The binder covered a largely helical face of a DUF4398 domain-containing protein from Limnohabitans. Most of this surface belonged to the target's first helix, where a patch of leucine, isoleucine and tyrosine side chains lay between an acidic stretch near the N terminus and a group of histidines and charged residues further along. A later helix formed one edge of the site.

Target sequence: MPMSDDHHLIETAYALHVSEHYRRASEELLHAYQRNKEANRHHEAGAYKAALHHVKLSKHHAFNAHEHLKEALVISEKISQSDASFSQRAGILGKSGLQ

Starting sequence of the 94-residue minibinder: SDDDDEDFDEDELLARLRRATAAPSTVEDYVSERLAAELIKEFKGRTKAQVRRTIRRRLRALRRKRRNKDVSDEEREAFDSADAALRLILRLLD

Folding the sequences together gives this model.
Amino acid sequence: MPMSDDHHLIETAYALHVSEHYRRASEELLHAYQRNKEANRHHEAGAYKAALHHVKLSKHHAFNAHEHLKEALVISEKISQSDASFSQRAGILGKSGLQ
Amino acid sequence: SDDDDEDFDEDELLARLRRATAAPSTVEDYVSERLAAELIKEFKGRTKAQVRRTIRRRLRALRRKRRNKDVSDEEREAFDSADAALRLILRLLD
């Protein structure tokens, strides 16, 4: 049985990378949402400079979330490709047969 | 050292890991630390000498696979996270 422990170790590393990217993307999306709400509140109150400050921060958070999701997708595609020889099995991303 | 025959203490090493990694800043650091925690649980019931021997064998195998020119950037990142996790456990055992 060659290196099956190492194969599981690497699959776990992939899964952890994807999971942490999802978690950080969620944090950034929450911050983007919060900043966008503040931007609207300031804009409705006539505080246009403050509104602009908040929307710029919202866009920064949204960009960071996008980068995390992009990385998670790239890694997920590599996981699917490495399992291609046994494609009938559930992919590492889900046991429901997603891939 | 003189602890080669001692049982591997999962709870002690997890406590040391938590102190050493209280504020991971990057995704890579987080992954390495979480992977180390999972590996520590798998070593339950072994001696420290058995754990060190296993870790050194696995490090050699990972580094051999990493040298392959066809390894993608994502695979290199995964190999590096696994390597870092194994090195972290060795450091905590000392």

All structures, and the direction of every change in binding, were predicted by computation and were not checked by measurement.

In the starting model, binder helix 2 ran along the target's first helix, with V27, Y30, V31, R34, L35 and L39 covering the stretch from target R24 back to L9. Binder helix 3 reached target D5, D6 and I10, while helix 4 met target L9, I10, Y14 and H17 and the later helix. A script chose the mutations, and each candidate was built on the running best and compared with it. Mutations always refer to the binder.

Candidate 1 carried V27P/Y30V/V31A in helix 2. Binder V27 had rested against target E20, H21 and R24, Y30 against target E20, and V31 against target L16 and H17. When modeled, these mutations appeared to impair binding severely. The binder could not be placed reliably on the target, so no new contacts could be assigned. Proline may have disturbed the helix and the smaller side chains may have left gaps, but the effects were not separable.

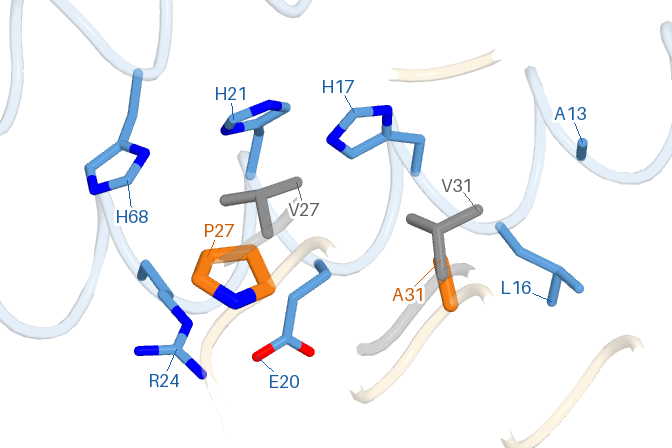
V27P and V31A near target A13, L16, H17, E20, H21 and R24, with old side chains in gray, new ones in orange and target residues in blue. Here and below, any dashes link polar atoms that lie close in one sampled model; the text counts only contacts that most of the models share.

Candidate 2 carried S25T/E38Q/R58N. The backbone of binder loop residue S25 had hydrogen-bonded to target R24, and E38 in helix 2 had no persistent partner. Binder R58 in helix 3 had bonded to the backbone of target D5 and formed a salt bridge with target D6. Introducing the three mutations gave a predicted improvement in binding, and this design became the running best. Binder T25 kept the backbone bond, Q38 lay against target M3, and N58 hydrogen-bonded to the backbone of target S4 and D6. Binder L39 and E42 also gained contact with target M3. Together, the changes probably let the target's N-terminal loop settle against the binder.

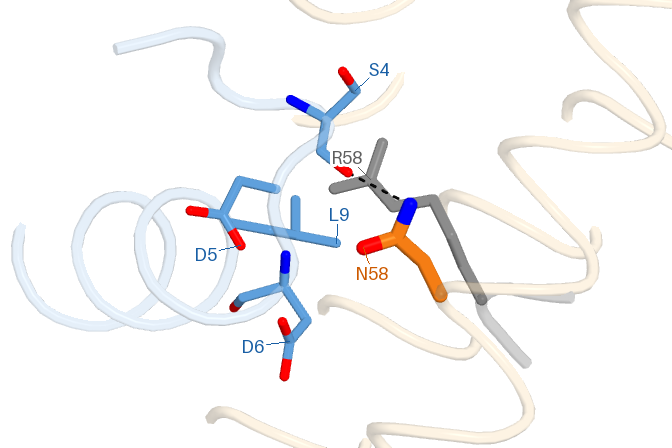
R58N with target S4, D5, D6 and L9.

Candidate 3 carried D7P, at a binder loop position with no lasting target contact. Predicted binding after D7P was about the same, and the mutation was not kept. The proline also stayed clear of the target, which probably explains why restricting the backbone here mattered little.

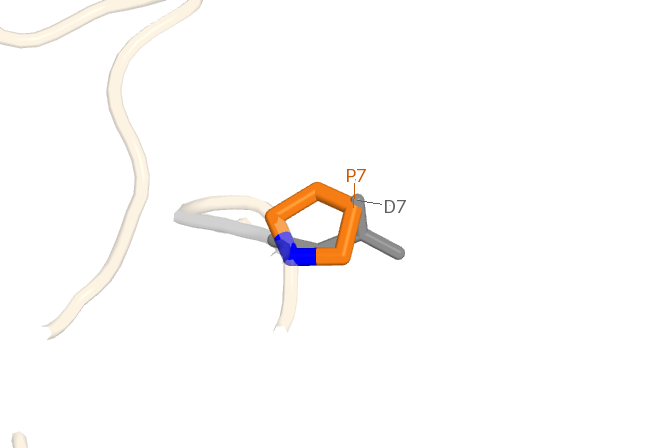
D7P, with no target residue near enough to be shown.

Candidate 4 carried L35D/L62M/L86I, in helices 2, 3 and 4 respectively. Binder L35 had sat among target M3, L9, T12 and L16, while L62 had touched target I10 and L86 target L9. In the model, this combination appeared to weaken binding greatly. No dependable arrangement of the complex emerged. Burying an aspartate in a mostly nonpolar patch was the likeliest cause, since a carboxylate is costly to strip of water, although the other two mutations may have contributed.

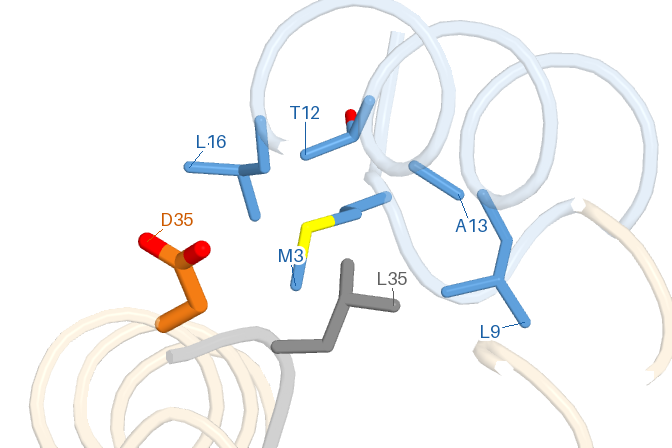
L35D, overlaid on the earlier design's pose, with target M3, L9, T12, A13 and L16.

Candidate 5 carried A20L in binder helix 1, where the alanine had no regular contact with the target. Introducing it produced no appreciable shift in predicted binding, and the running best stood. Leucine found no partner either, so its extra nonpolar surface presumably added nothing to the interface.

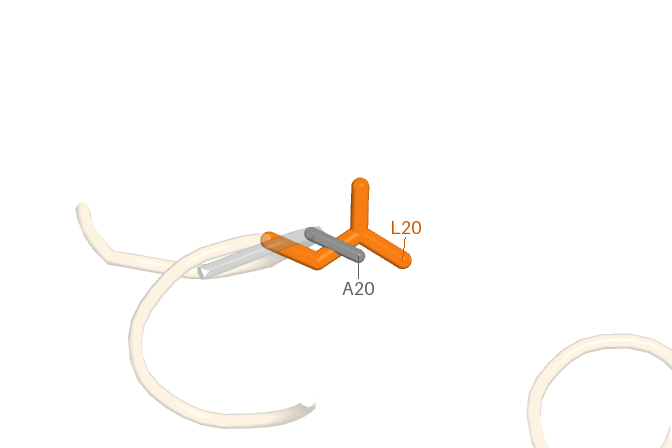
A20L, with no target residue within drawing range.

Candidate 6 carried K69P, replacing a binder loop lysine that had not engaged the target. Computed binding after K69P was essentially unchanged, and the candidate was set aside. Proline likewise made no stable contact, and the loop apparently accommodated it.

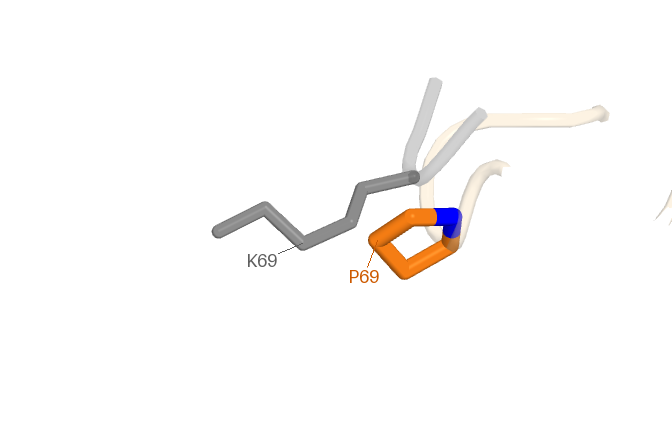
K69P, with no target residue close enough to appear.

Candidate 7 carried R34F/Q38I/A82W. In helix 2, binder R34 had lain against target L16 and Q38 against target M3; in helix 4, A82 had touched target L9. Modeled together, the mutations appeared to impair binding heavily. The binder's position became uncertain, leaving no contacts to interpret. A tryptophan may not have fitted the space occupied by alanine, but the loss of two polar side chains could also have mattered.

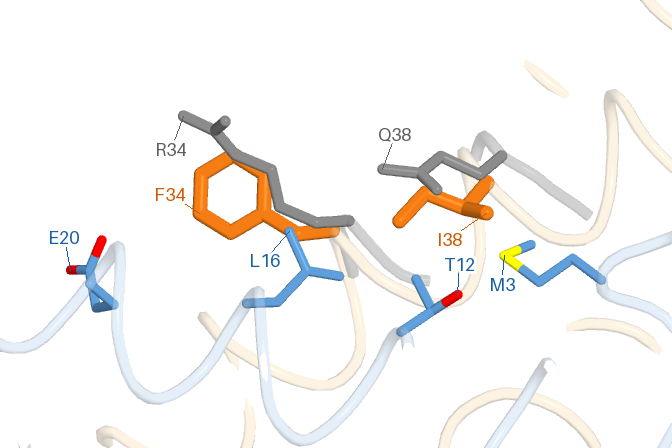
R34F and Q38I, overlaid on the earlier design's pose, with target M3, T12, L16 and E20.

Candidate 8 carried L39F in helix 2, where the leucine had contacted target M3, S4 and L9. Introducing this mutation brought a decline in predicted binding, and leucine was retained. Binder F39 still met target M3 and S4 but no longer L9. Binder E42 lost a hydrogen bond to target S4, which was now touched by binder T54. The rigid aromatic ring probably fitted less well than leucine between the target's loop and helix.

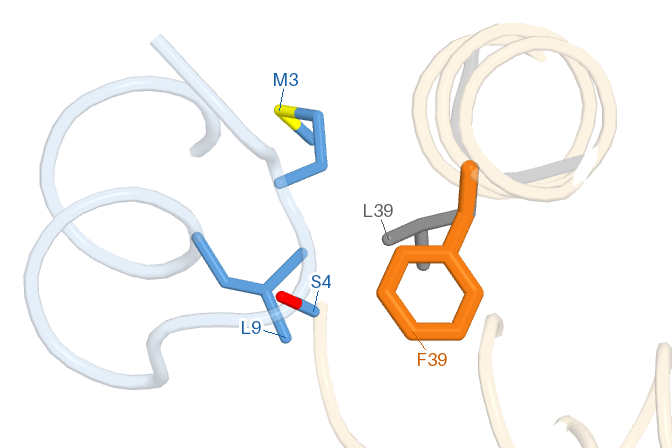
L39F with target M3, S4 and L9.

Candidate 9 carried V31L, at the helix 2 position that had faced target L16 and H17. Binding after V31L was predicted to be weaker, so valine stayed. Leucine kept both partners and also reached target E20. Although further contacts formed elsewhere, binder T25, V27 and Y30 lost contacts with target R24, H21 and E20, respectively. The longer side chain seemed to act as a wedge, lifting its neighbors from the target.

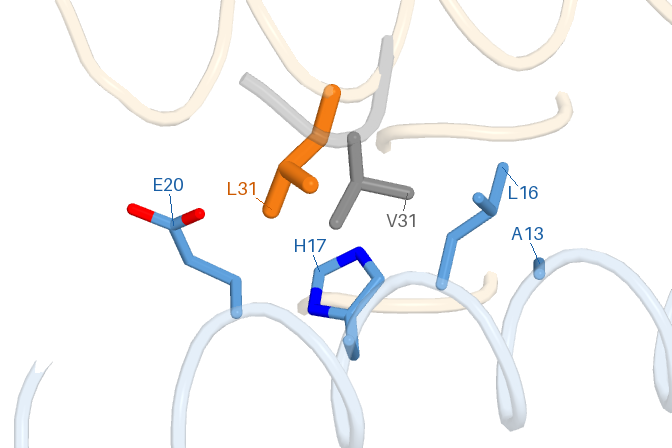
V31L with target A13, L16, H17 and E20.

Candidate 10 carried N58Q in helix 3, lengthening the amide that had bonded to the backbone of target S4 and D6. As modeled, it appeared to leave binding largely unaffected, and it was not adopted. Glutamine hydrogen-bonded to the target's S4 backbone and to D6, while binder A61 and K65 lost contact with target D6 and E42 lost a bond to target S4. Either neutral amide seemed able to serve this polar segment.

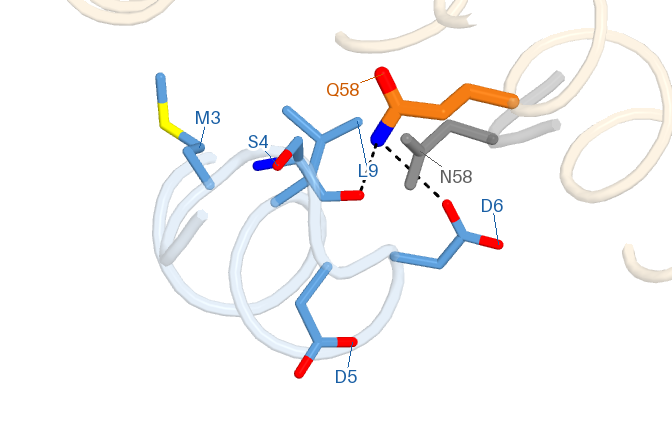
N58Q with target M3, S4, D5, D6 and L9.

Candidate 11 carried R34W/R46S/F79M. Binder R34 had leaned on target L16, loop residue R46 had only grazed target S4, and F79 in helix 4 had covered target I10. Introducing the set lowered predicted binding, and it was discarded. Binder W34 and M79 kept the same partners, S46 had none, and E42 lost its hydrogen bonds to target S4. A looser hold on the target's N-terminal loop was a plausible reason, though it could not be traced to one mutation.

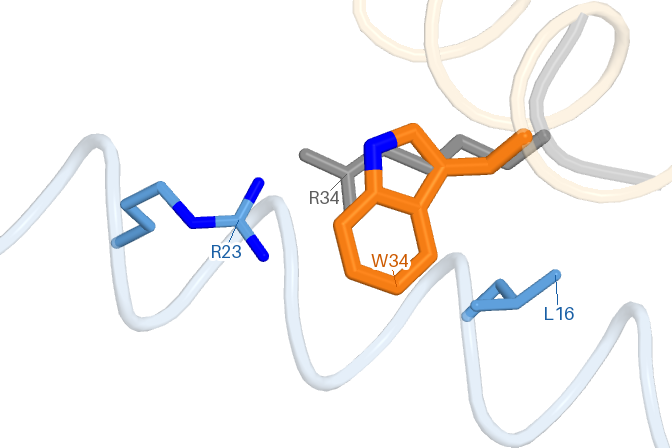
R34W with target L16 and R23.

Candidate 12 carried Y30G/Q38E/N58R, which removed the binder side chain lying on target E20 and restored the starting residues opposite target M3, S4 and D6. Modeled binding after these mutations was weaker, and the running best was unchanged. Binder G30 scarcely reached target E20, while E38 still touched target M3. Binder R58 bonded to the backbone of target M3 and S4 and regained its salt bridge with target D6, but binder E42, A61 and L86 each lost a contact. Glycine may have destabilized helix 2, and the charged residues may have suited the target's loop less well than the amides.

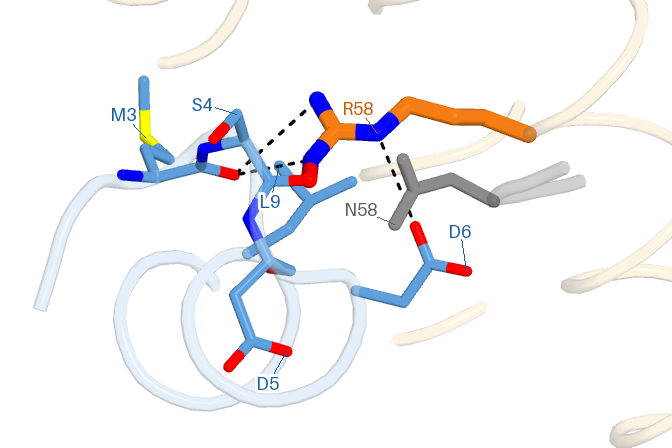
N58R with target M3, S4, D5, D6 and L9.

Candidate 13 carried V31I/S72N/L86A. Binder V31 had contacted target L16 and H17, loop residue S72 had brushed target K78, and L86 had met target L9. The modeled combination appeared to impair binding markedly and was dropped. Binder I31 additionally reached target E20, N72 remained marginal, and A86 fell short of the target. Binder T25 lost its bond to target R24, and Q38 and L39 parted from target M3. The resemblance to V31L suggested crowding at position 31, perhaps compounded by lost packing around target L9.

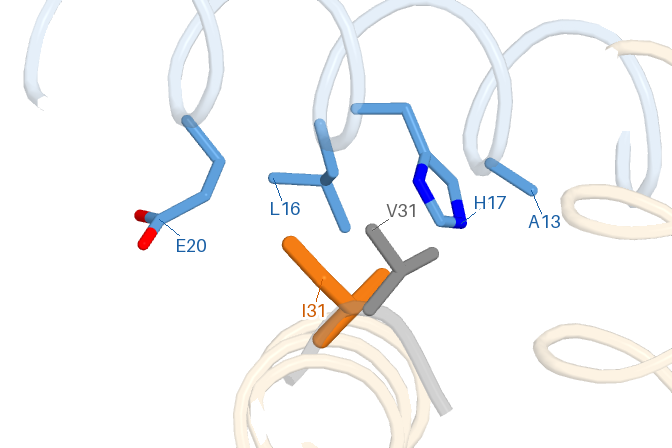
V31I with target A13, L16, H17 and E20.

Candidate 14 carried D73K in helix 4, where the aspartate had lacked a consistent target partner. Introducing lysine improved predicted binding, making this the running best. Binder K73 formed a salt bridge with target E71, binder E74 came to rest against the same glutamate, and the backbone of binder E77 bonded to target H17. This acidic stretch of the binder faced an acidic target residue, so the charge reversal probably eased repulsion as well as adding an ion pair.

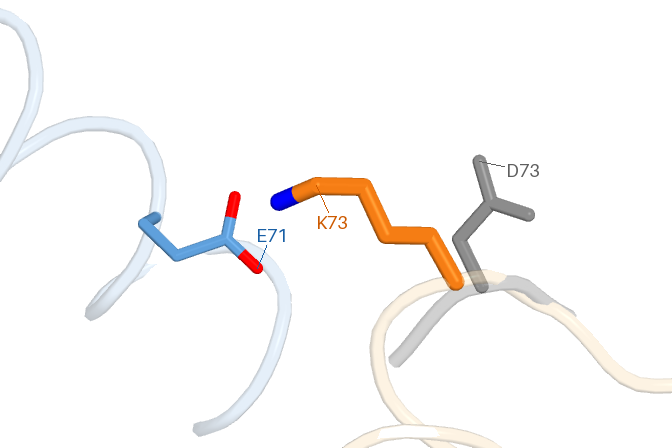
D73K with target E71.

Candidate 15 carried F79I, replacing the helix 4 ring that had rested on target I10. Binding after F79I was computed to be about the same, and phenylalanine was kept. Isoleucine still touched target I10. Binder L62 gained contact with target D6, whereas L35 lost target M3 and L9 and E42 lost a bond to the backbone of target S4. An aliphatic side chain apparently sufficed at position 79, although the contacts did not explain why those losses cost so little.

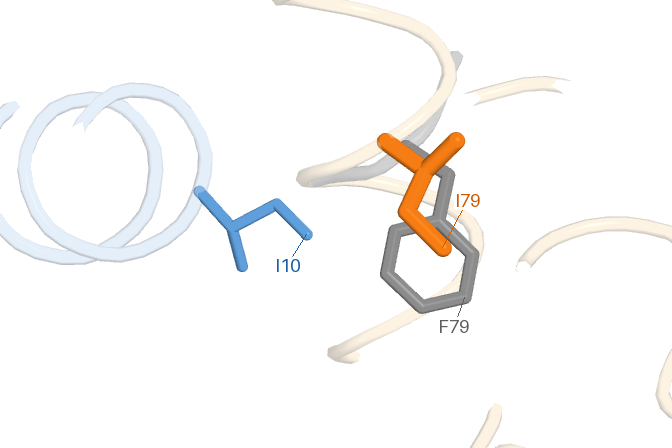
F79I with target I10.

Candidate 16 carried Y30V/Q50E/K69P. Binder Y30 had lain against target E20, while Q50 in helix 3 and K69 in the loop had no sustained contacts. When modeled, these mutations appeared to enhance binding, and all three passed into the running best. Binder V30 still met target E20, E50 and P69 stayed off the interface, and T26 lost its backbone bond to target R24. The contacts did not account for the gain. K69P alone had been neutral in an earlier background, which pointed tentatively to Y30V, Q50E or a joint effect.

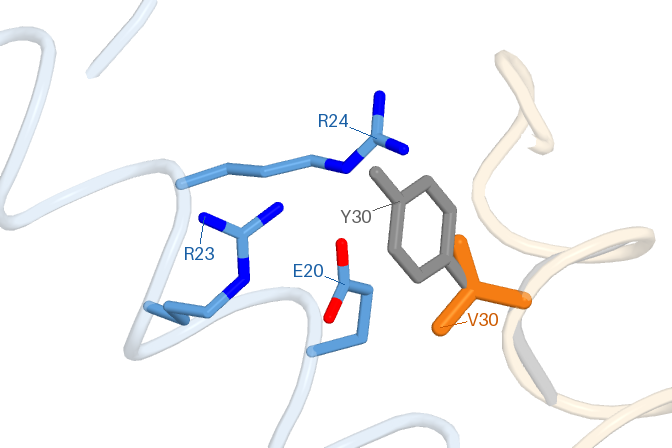
Y30V with target E20, R23 and R24.

Candidate 17 carried V30I/Q38E/K65F. Binder V30 had touched target E20 and Q38 target M3, while K65 in helix 3 had paired with target D6 and lain across target I10. Introducing these mutations caused a steep decline in predicted binding, and none was retained. The binder shifted, with F65 now against target R89 and I92 near the C terminus. Binder I30 kept its partner, but E38 and L39 were out of contact with target M3, and N58 and A61 lost contacts with target D6. Removing a positive charge and adding a negative one near the target's acidic N-terminal segment may have released that end of the interface.

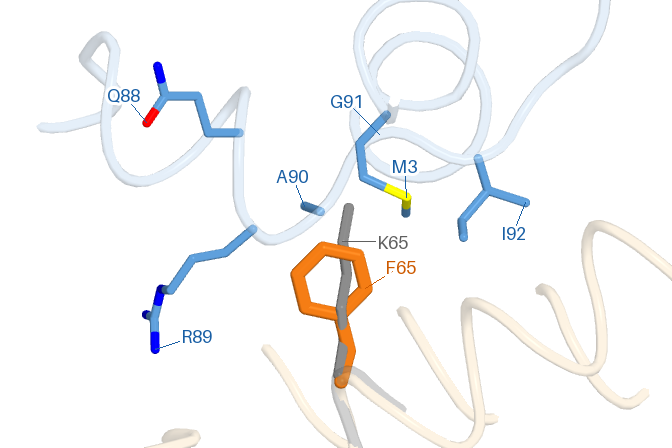
K65F, with the old binder overlaid on the new pose, alongside target M3, Q88, R89, A90, G91 and I92.

Candidate 18 carried D94A at the binder's C terminus, which had made no lasting contact. Expected binding after D94A was much the same, and aspartate remained. Alanine did not engage the target either, suggesting that this charge had little bearing on the interface.

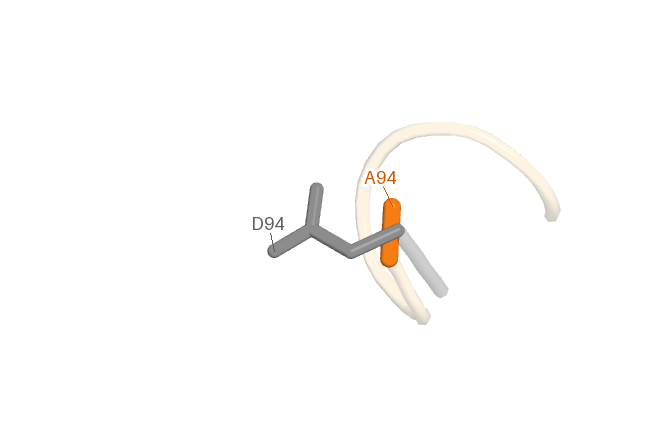
D94A, with no target residue near enough to be drawn.

Candidate 19 carried E75F in helix 4, where the glutamate had rested against target K78. In the model it appeared to have little effect on binding, and it was not carried forward. Binder F75 turned to target I10, which binder A78 also reached, while F79 lost that contact and A82 lost target L9. With other contacts both gained and lost, the new ring seemed to redistribute packing without adding to it.

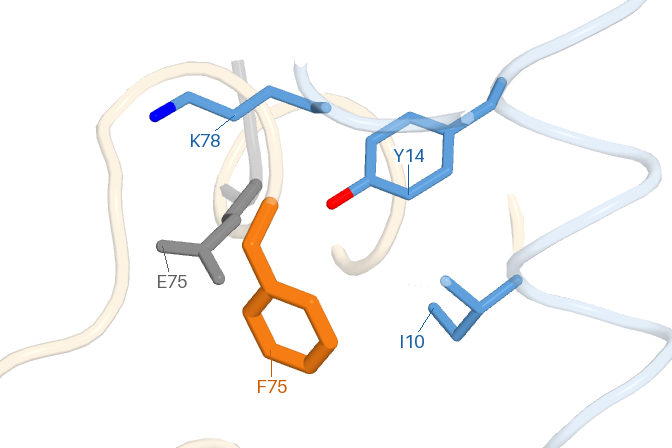
E75F with target I10, Y14 and K78.

The best design overall was candidate 16, which differed from the start by S25T/Y30V/E38Q/Q50E/R58N/K69P/D73K. It was predicted to bind far better than the starting design, and its interface was modeled with confidence.

Final sequence: SDDDDEDFDEDELLARLRRATAAPTTVEDVVSERLAAQLIKEFKGRTKAEVRRTIRRNLRALRRKRRNPDVSKEEREAFDSADAALRLILRLLD

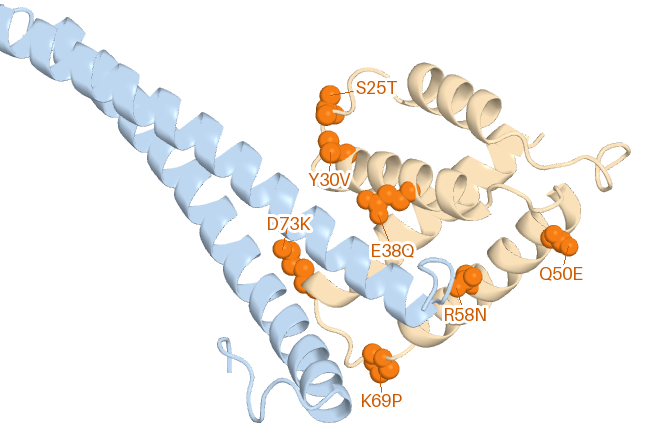
The whole final complex, with the target in pale blue, the binder in pale orange and side chains that differ from the start as orange spheres.

Taken together, the predictions favored a closely fitted nonpolar center. Binder L35 and L39 covered target M3 and L9, V31 met target L16 and H17, A82 and L86 adjoined target L9, and L62 and F79 covered target I10. Size mattered in the single mutations: valine outperformed leucine at binder position 31 and leucine outperformed phenylalanine at 39, whereas 79 accepted phenylalanine or isoleucine. Compact valines at binder positions 27 and 30, with a backbone bond from T25, covered the region around target E20 and R24.

At the edges, the predictions favored polar groups matched to the target. Its N-terminal segment was held by binder Q38, E42 and a neutral amide at 58, where asparagine and glutamine served about equally. Binder lysines at 65 and 73 paired with target D6 and E71, and D73K was the only gain isolated to one mutation. The models argued against added bulk at binder positions 31 and 39 and, less certainly because these changes came in combinations, against a charge at 35, glycine at 30, a large ring at 82, a shortened side chain at 86 or loss of the lysine at 65. Single mutations that stayed out of reach of the target offered no predicted benefit.